Biochemist: What surface does this nanobody cover on its target, a bacterial HxlR-like helix-turn-helix protein?

The target sequence is: MVILYHLKDWSKRYGELRKEMPGITEMTLSLQLKQLEECGLIARQVYGEKPPVKVVYSLNNFGKSFTPVLDAILNWGNEIAVQKGKYVKSIT

The starting nanobody is: EVQLVESGGGVVQPGGSLRLSCVASRIDVSYYDMAWYRQTPGNQRDWLATIGNTGKLKYADSVKGRFTVSRDNAKNTVYLQMNSLRPEDTALYYCRDLNLDYWGQGTLVTVSS

Structural biologist: It covers the target's loop around D9, W10 and S11, strands carrying Q45, Y47, K54 and V56, and K64 on a helix. The structures and outcomes here are all computed, with no measurement behind them. Numbering is sequential along each chain and follows no antibody scheme.

Biochemist: I'll call the best design so far the parent. Mutations are always in the binder, and the residues they contact are the target's. Round 1 is Y31->V + N99->V. In CDR1, Y31 rests against A43 and Q45, and its backbone bonds to S11. In CDR3, N99 hydrogen-bonds with S11 and R13 and touches V56. Should this pair be avoided?

Structural biologist: Yes, predicted binding drops sharply. No reliable pose emerges. Valine may offer too little reach at 31 or too little polarity at 99, but the effects can't be separated.

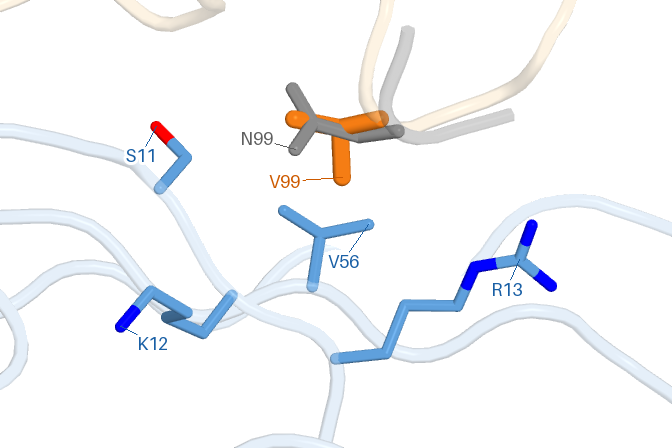
Binder mutation N99->V, with the old side chain in gray, the new in orange, and target S11, K12, R13 and V56 in blue. Each close-up shows one of several predicted models, with close polar atoms joined by dashes; the text counts only contacts that most of the models share.

Biochemist: Round 2 is D33->Q + K56->H + Y102->V. D33 in CDR1 contacts W10 and S11, K56 in CDR2 touches W10 and forms a salt bridge with D9, and Y102 in CDR3 leans on Y47. True or false: this costs binding.

Structural biologist: True, much of the predicted binding is lost, and the binder's placement becomes uncertain. Histidine is mostly uncharged, so losing the salt bridge is one possible cause.

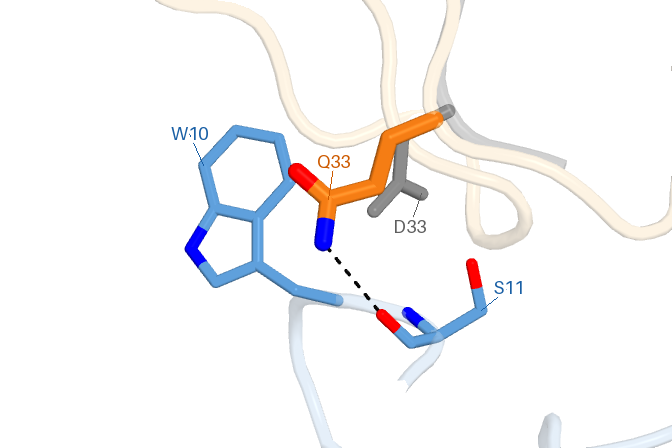
D33->Q beside target W10 and S11.

Biochemist: Round 3 is L100->I. This CDR3 leucine lies against Y47 and K54, with its backbone bonded to K54. Does the variant hold on any differently?

Structural biologist: Yes, it's predicted to hold on better, and it becomes the parent. Isoleucine keeps the same partners. Binder T54 gains a hydrogen bond to target K8's backbone, while binder V2 and Y102 each lose a contact with Y47. Isoleucine's shape may fit better, though the contacts don't clearly explain the gain.

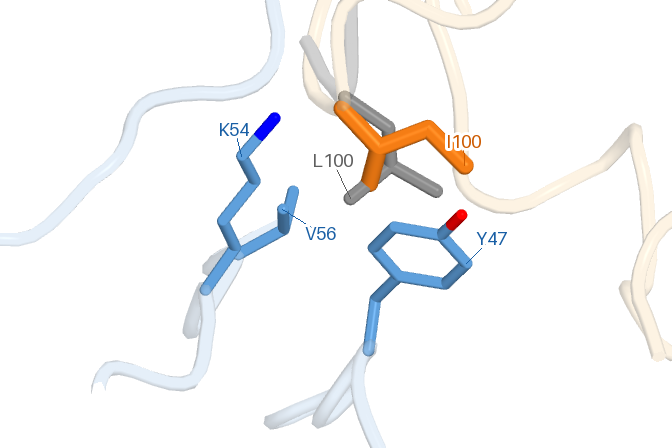
L100->I beside target Y47, K54 and V56.

Biochemist: Round 4 is I51->L + I100->Y. I51 in CDR2 only grazes W10, while I100 sits against Y47 and K54. Should we avoid these?

Structural biologist: Yes, computed binding falls steeply, leaving no trustworthy pose. Tyrosine may be too bulky there, although the mutation at 51 could contribute.

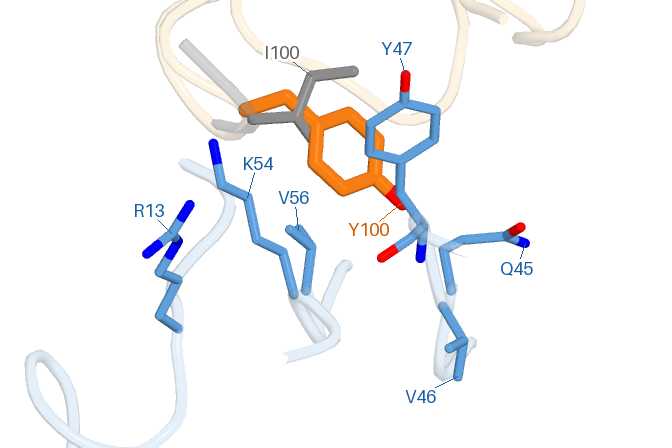
I100->Y among target R13, Q45, Y47, K54 and V56.

Biochemist: Round 5 is Y31->G + N53->R + K56->H. Y31 covers A43 and Q45, N53 in CDR2 hydrogen-bonds with S11, L59 and K64, and K56 pairs with D9. True or false: some binding is lost.

Structural biologist: True, and the predicted loss is large. The binder has no dependable placement. Removing a ring, adding a long cation and weakening a charge pair could each be responsible.

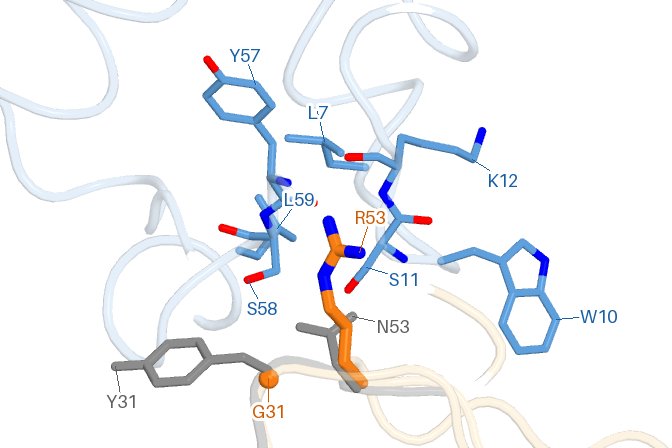
N53->R + Y31->G laid onto the parent's pose, near target W10, S11, S58 and L59.

Biochemist: Round 6 is I100->N alone, at the contact with Y47 and K54. Does the grip change?

Structural biologist: Yes, it's expected to be far weaker, and no convincing complex appears. Asparagine is similar in size but polar, which suggests that the target's ring and lysine stem favor a hydrophobic neighbor.

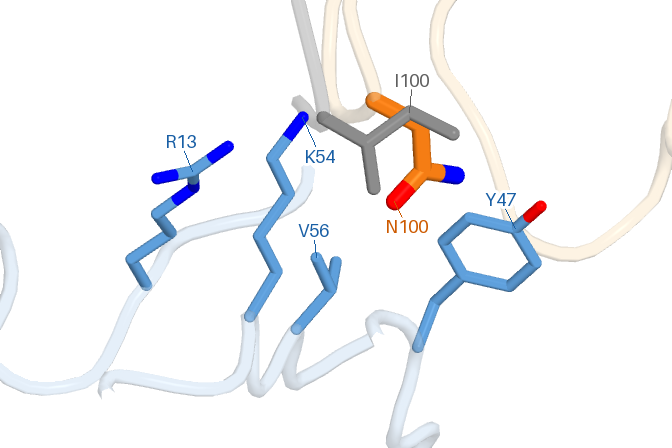
I100->N near target R13, Y47, K54 and V56.

Biochemist: Round 7 is Y31->S, replacing the ring over A43 and Q45. Should that be avoided?

Structural biologist: Yes, modelled binding drops a long way. Serine keeps the backbone bond to S11 but loses the packing, so side-chain coverage of the strand appears to matter.

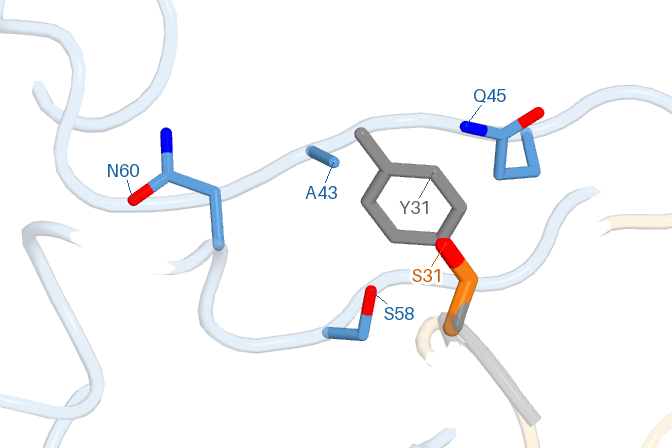
Y31->S near target A43, Q45, S58 and N60.

Biochemist: Round 8 is S30->N + Y32->N + T54->S. In CDR1, S30 brushes K64 and Y32 lies on Q45 and V56. In CDR2, T54 bonds to the backbones of K8 and D9. True or false: the trio costs binding.

Structural biologist: False, it gains predicted binding, and all three mutations join the parent. N30 hydrogen-bonds to N61 and K64, N32 bonds to Y47, and S54 nestles against D9, still bonded to its backbone. The added polar contacts plausibly help, but no single mutation can claim the credit.

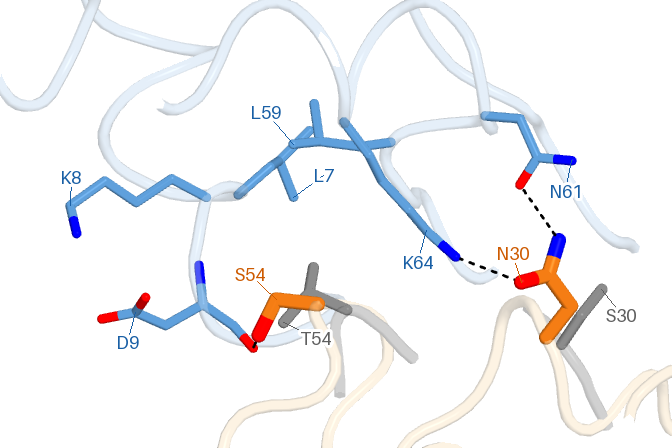
T54->S + S30->N with target K8, D9, N61 and K64.

Biochemist: Round 9 is N99->D. N99 now bonds to S11's backbone and touches S11 and V56. Does aspartate hold the target differently?

Structural biologist: Yes, the predicted hold is much poorer. D99 still contacts S11 and V56 but sits near negatively charged target E16, and binder Y31 loses its bond to S11. Repulsion probably contributes, despite new bonds from binder D33 to S11.

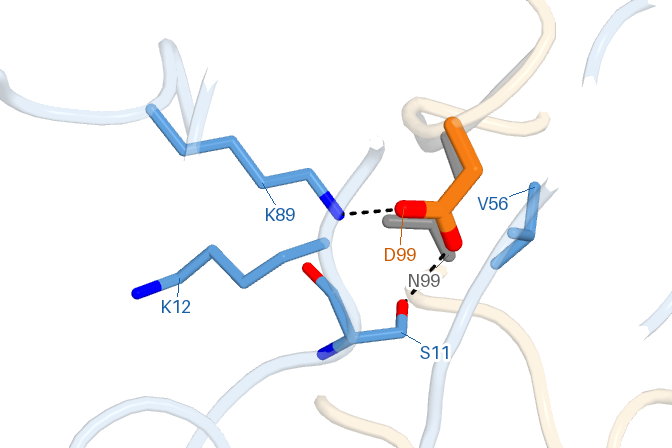
N99->D with target S11, K12, V56 and K89.

Biochemist: Round 10 is N32->D, changing the amide that bonds to Y47. Is this one to avoid?

Structural biologist: Yes, predicted binding plunges, with no reliable pose to inspect. Aspartate adds a charge and cannot donate a side-chain hydrogen bond, and either might hurt.

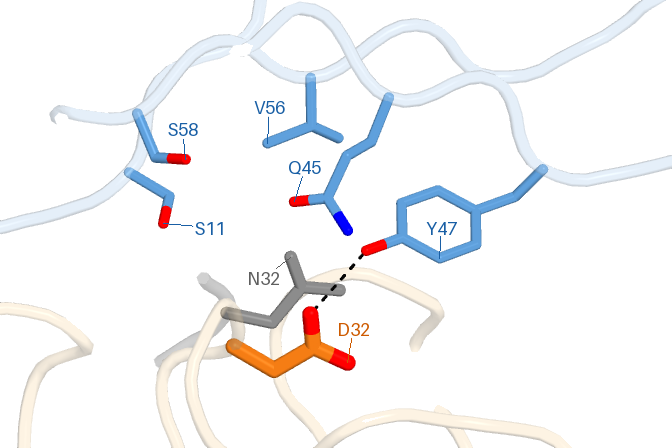
N32->D among target S11, Q45, Y47 and V56.

Biochemist: Round 11 is T50->E + I51->A + S54->T, all in CDR2. T50 rests on W10, I51 hardly reaches it, and S54 bonds to D9. True or false: binding suffers.

Structural biologist: True, computed binding declines. E50 still meets W10, and T54 adds contacts with K8, L59 and K64, so the contacts don't explain it. Trimming I51 might loosen the binder's own loop.

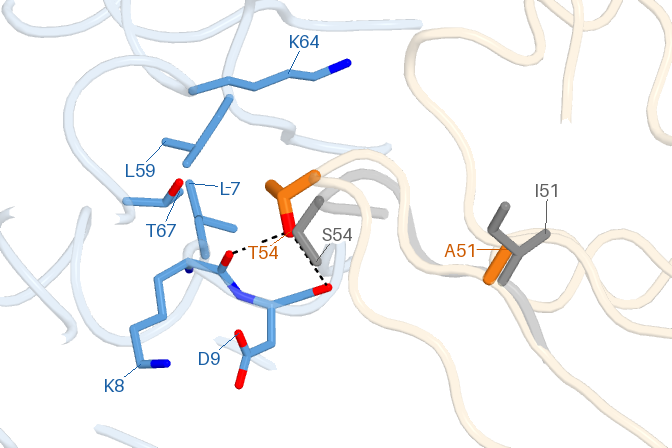
S54->T + I51->A with target K8, D9, L59 and K64.

Biochemist: Round 12 is D28->G + N30->S + S54->I. D28 in CDR1 skims Y47, N30 bonds to N61 and K64, and S54 bonds to D9's backbone. If we swap these in, does the hold change?

Structural biologist: Yes, it's predicted to loosen. S30 lacks the asparagine's hydrogen bonds, and I54 presses on K8, D9 and K64 without bonding. Binder Y31 also loses a backbone bond to S58. Those missing polar links are the likely cost.

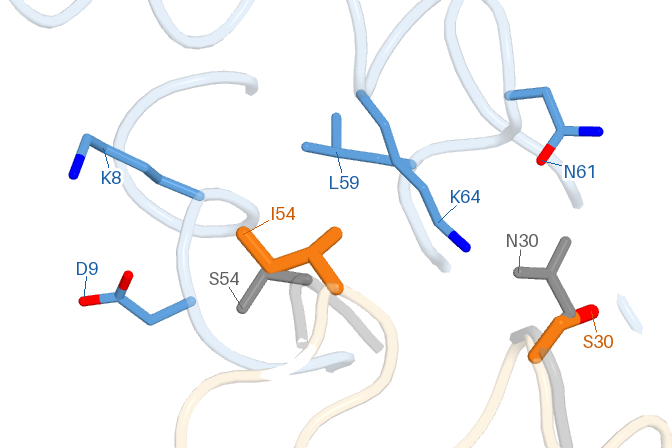
S54->I + N30->S with target K8, D9, N61 and K64.

Biochemist: Round 13 is S54->R by itself, replacing the serine tucked against D9. Should it be avoided?

Structural biologist: Yes, expected binding falls heavily. Arginine makes a salt bridge with D9 and a hydrogen bond to T67, but gives up the bond to D9's backbone. A compact fit seems more valuable here than complementary charge.

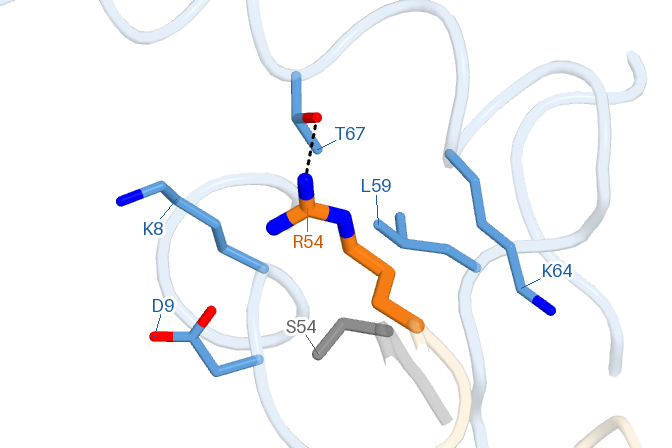
S54->R near target K8, D9, K64 and T67.

Biochemist: Round 14 is N53->H. N53 bonds to L59's backbone and, through its own backbone, to K64. True or false: this sacrifices binding.

Structural biologist: False, predicted binding is about the same, and the parent stays. Histidine keeps the K64 bond, bonds to L7's backbone and touches W10, S11, S58 and L59. These contacts apparently offset the lost L59 bond.

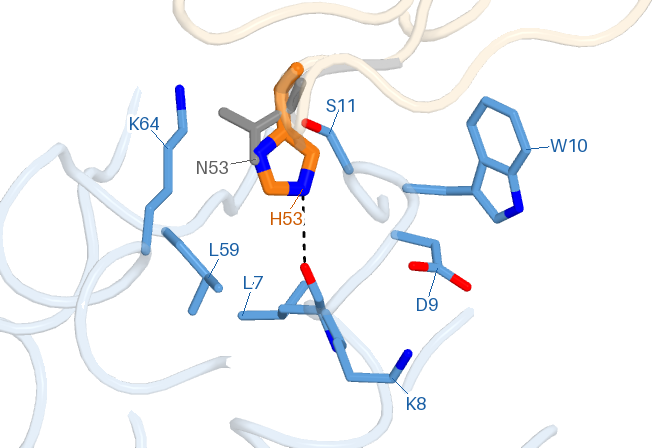
N53->H among target L7, W10, S11, L59 and K64.

Biochemist: Round 15 is N30->M + I51->L + G52->N. N30 bonds to N61 and K64, I51 lightly touches W10, and G52 in CDR2 brushes D9 and W10. Does this variant grip differently?

Structural biologist: Yes, its modelled grip is far weaker. N52 bonds to D9's backbone and meets W10, but binder S54 loses its D9 contacts. M30 makes no hydrogen bonds, and L51 has no consistent partner. Lost bonds at 30 and crowding at 52 may both count.

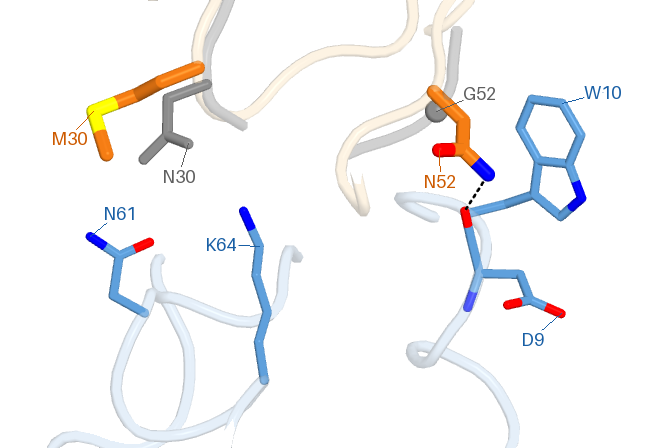
N30->M + G52->N with target D9, W10, N61 and K64.

Biochemist: Round 16 is Y31->L + D33->N. Y31 now covers A43, S58 and N60, with backbone bonds to S11 and S58. D33 lies against W10 and bonds to S11's backbone. Should the pair be avoided?

Structural biologist: No, it boosts predicted binding and becomes the parent. L31 fits against Q45 and S58 and keeps the S11 bond, while N33 preserves the aspartate's contacts. Binder N32 gains a bond to Q45, and binder N53 and S54 pair backbone to backbone with D9. Closer loop seating or charge removal could explain it, as neither mutation is tested alone.

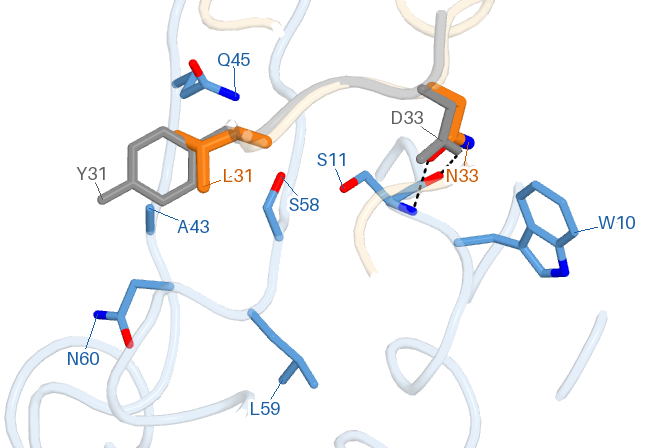
Y31->L + D33->N with target W10, S11, Q45 and S58.

Biochemist: Round 17 is L31->Y + G52->S + S54->K. L31 contacts S11, Q45 and S58, G52 grazes D9 and W10, and S54 bonds to D9. True or false: this costs binding.

Structural biologist: True, a great deal of predicted binding is lost. Y31 packs broadly and S52 bonds to D9's backbone, but the new lysine touches D9, K64 and T67 without hydrogen-bonding. Binder N53 trades its D9 and L59 bonds for S11 contacts, and binder N32 loses Q45. Disturbed seating of CDR2 is a plausible cause.

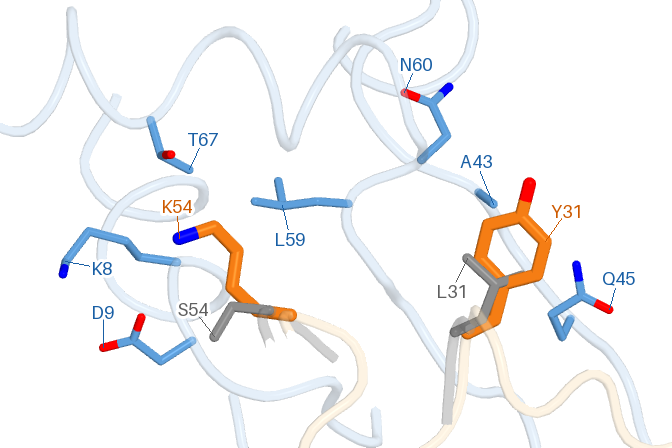
L31->Y + S54->K with target D9, A43, Q45, N60 and T67.

Biochemist: Which design is best overall?

Structural biologist: The round 16 parent, carrying S30->N + Y31->L + Y32->N + D33->N + T54->S + L100->I. It is predicted to bind far better than the start, with a confidently modelled interface.

Its sequence is: EVQLVESGGGVVQPGGSLRLSCVASRIDVNLNNMAWYRQTPGNQRDWLATIGNSGKLKYADSVKGRFTVSRDNAKNTVYLQMNSLRPEDTALYYCRDLNIDYWGQGTLVTVSS

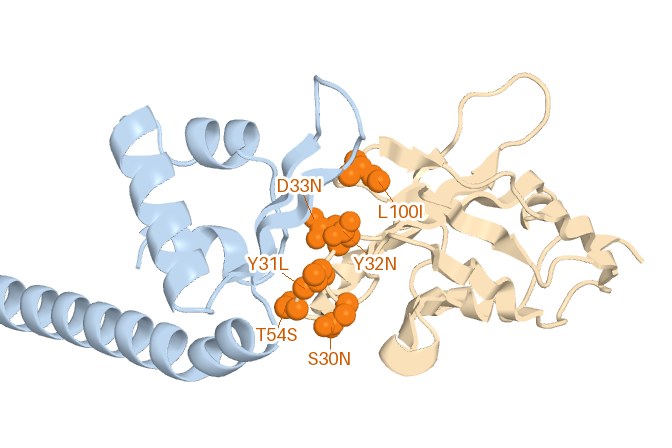
The final complex, with the target pale blue, the binder pale orange, and side chains that differ from the start as orange spheres.

Biochemist: So what does this target want from a binder?

Structural biologist: The predictions favor compact, neutral hydrogen-bonding residues around two hydrophobic contacts. Those two are isoleucine at binder 100, against target Y47 and K54, and a substantial side chain such as leucine at binder 31, against target Q45 and S58.

Asparagines suit binder 30, facing target N61 and K64, binder 32, facing Q45 and Y47, and binder 33 and 99, beside S11. Binder 53 accepts asparagine or histidine, and serine fits binder 54 beside target D9. Binder T50, K56 and K58 cover target W10, with K56 also pairing with D9. Several of these preferences rest on combined mutations, so they are tentative.

The predictions disfavor aspartate at binder 32 or 99, serine at 31, asparagine at 100 and arginine at 54, and probably other bulky residues at 54 too, even when they add contacts.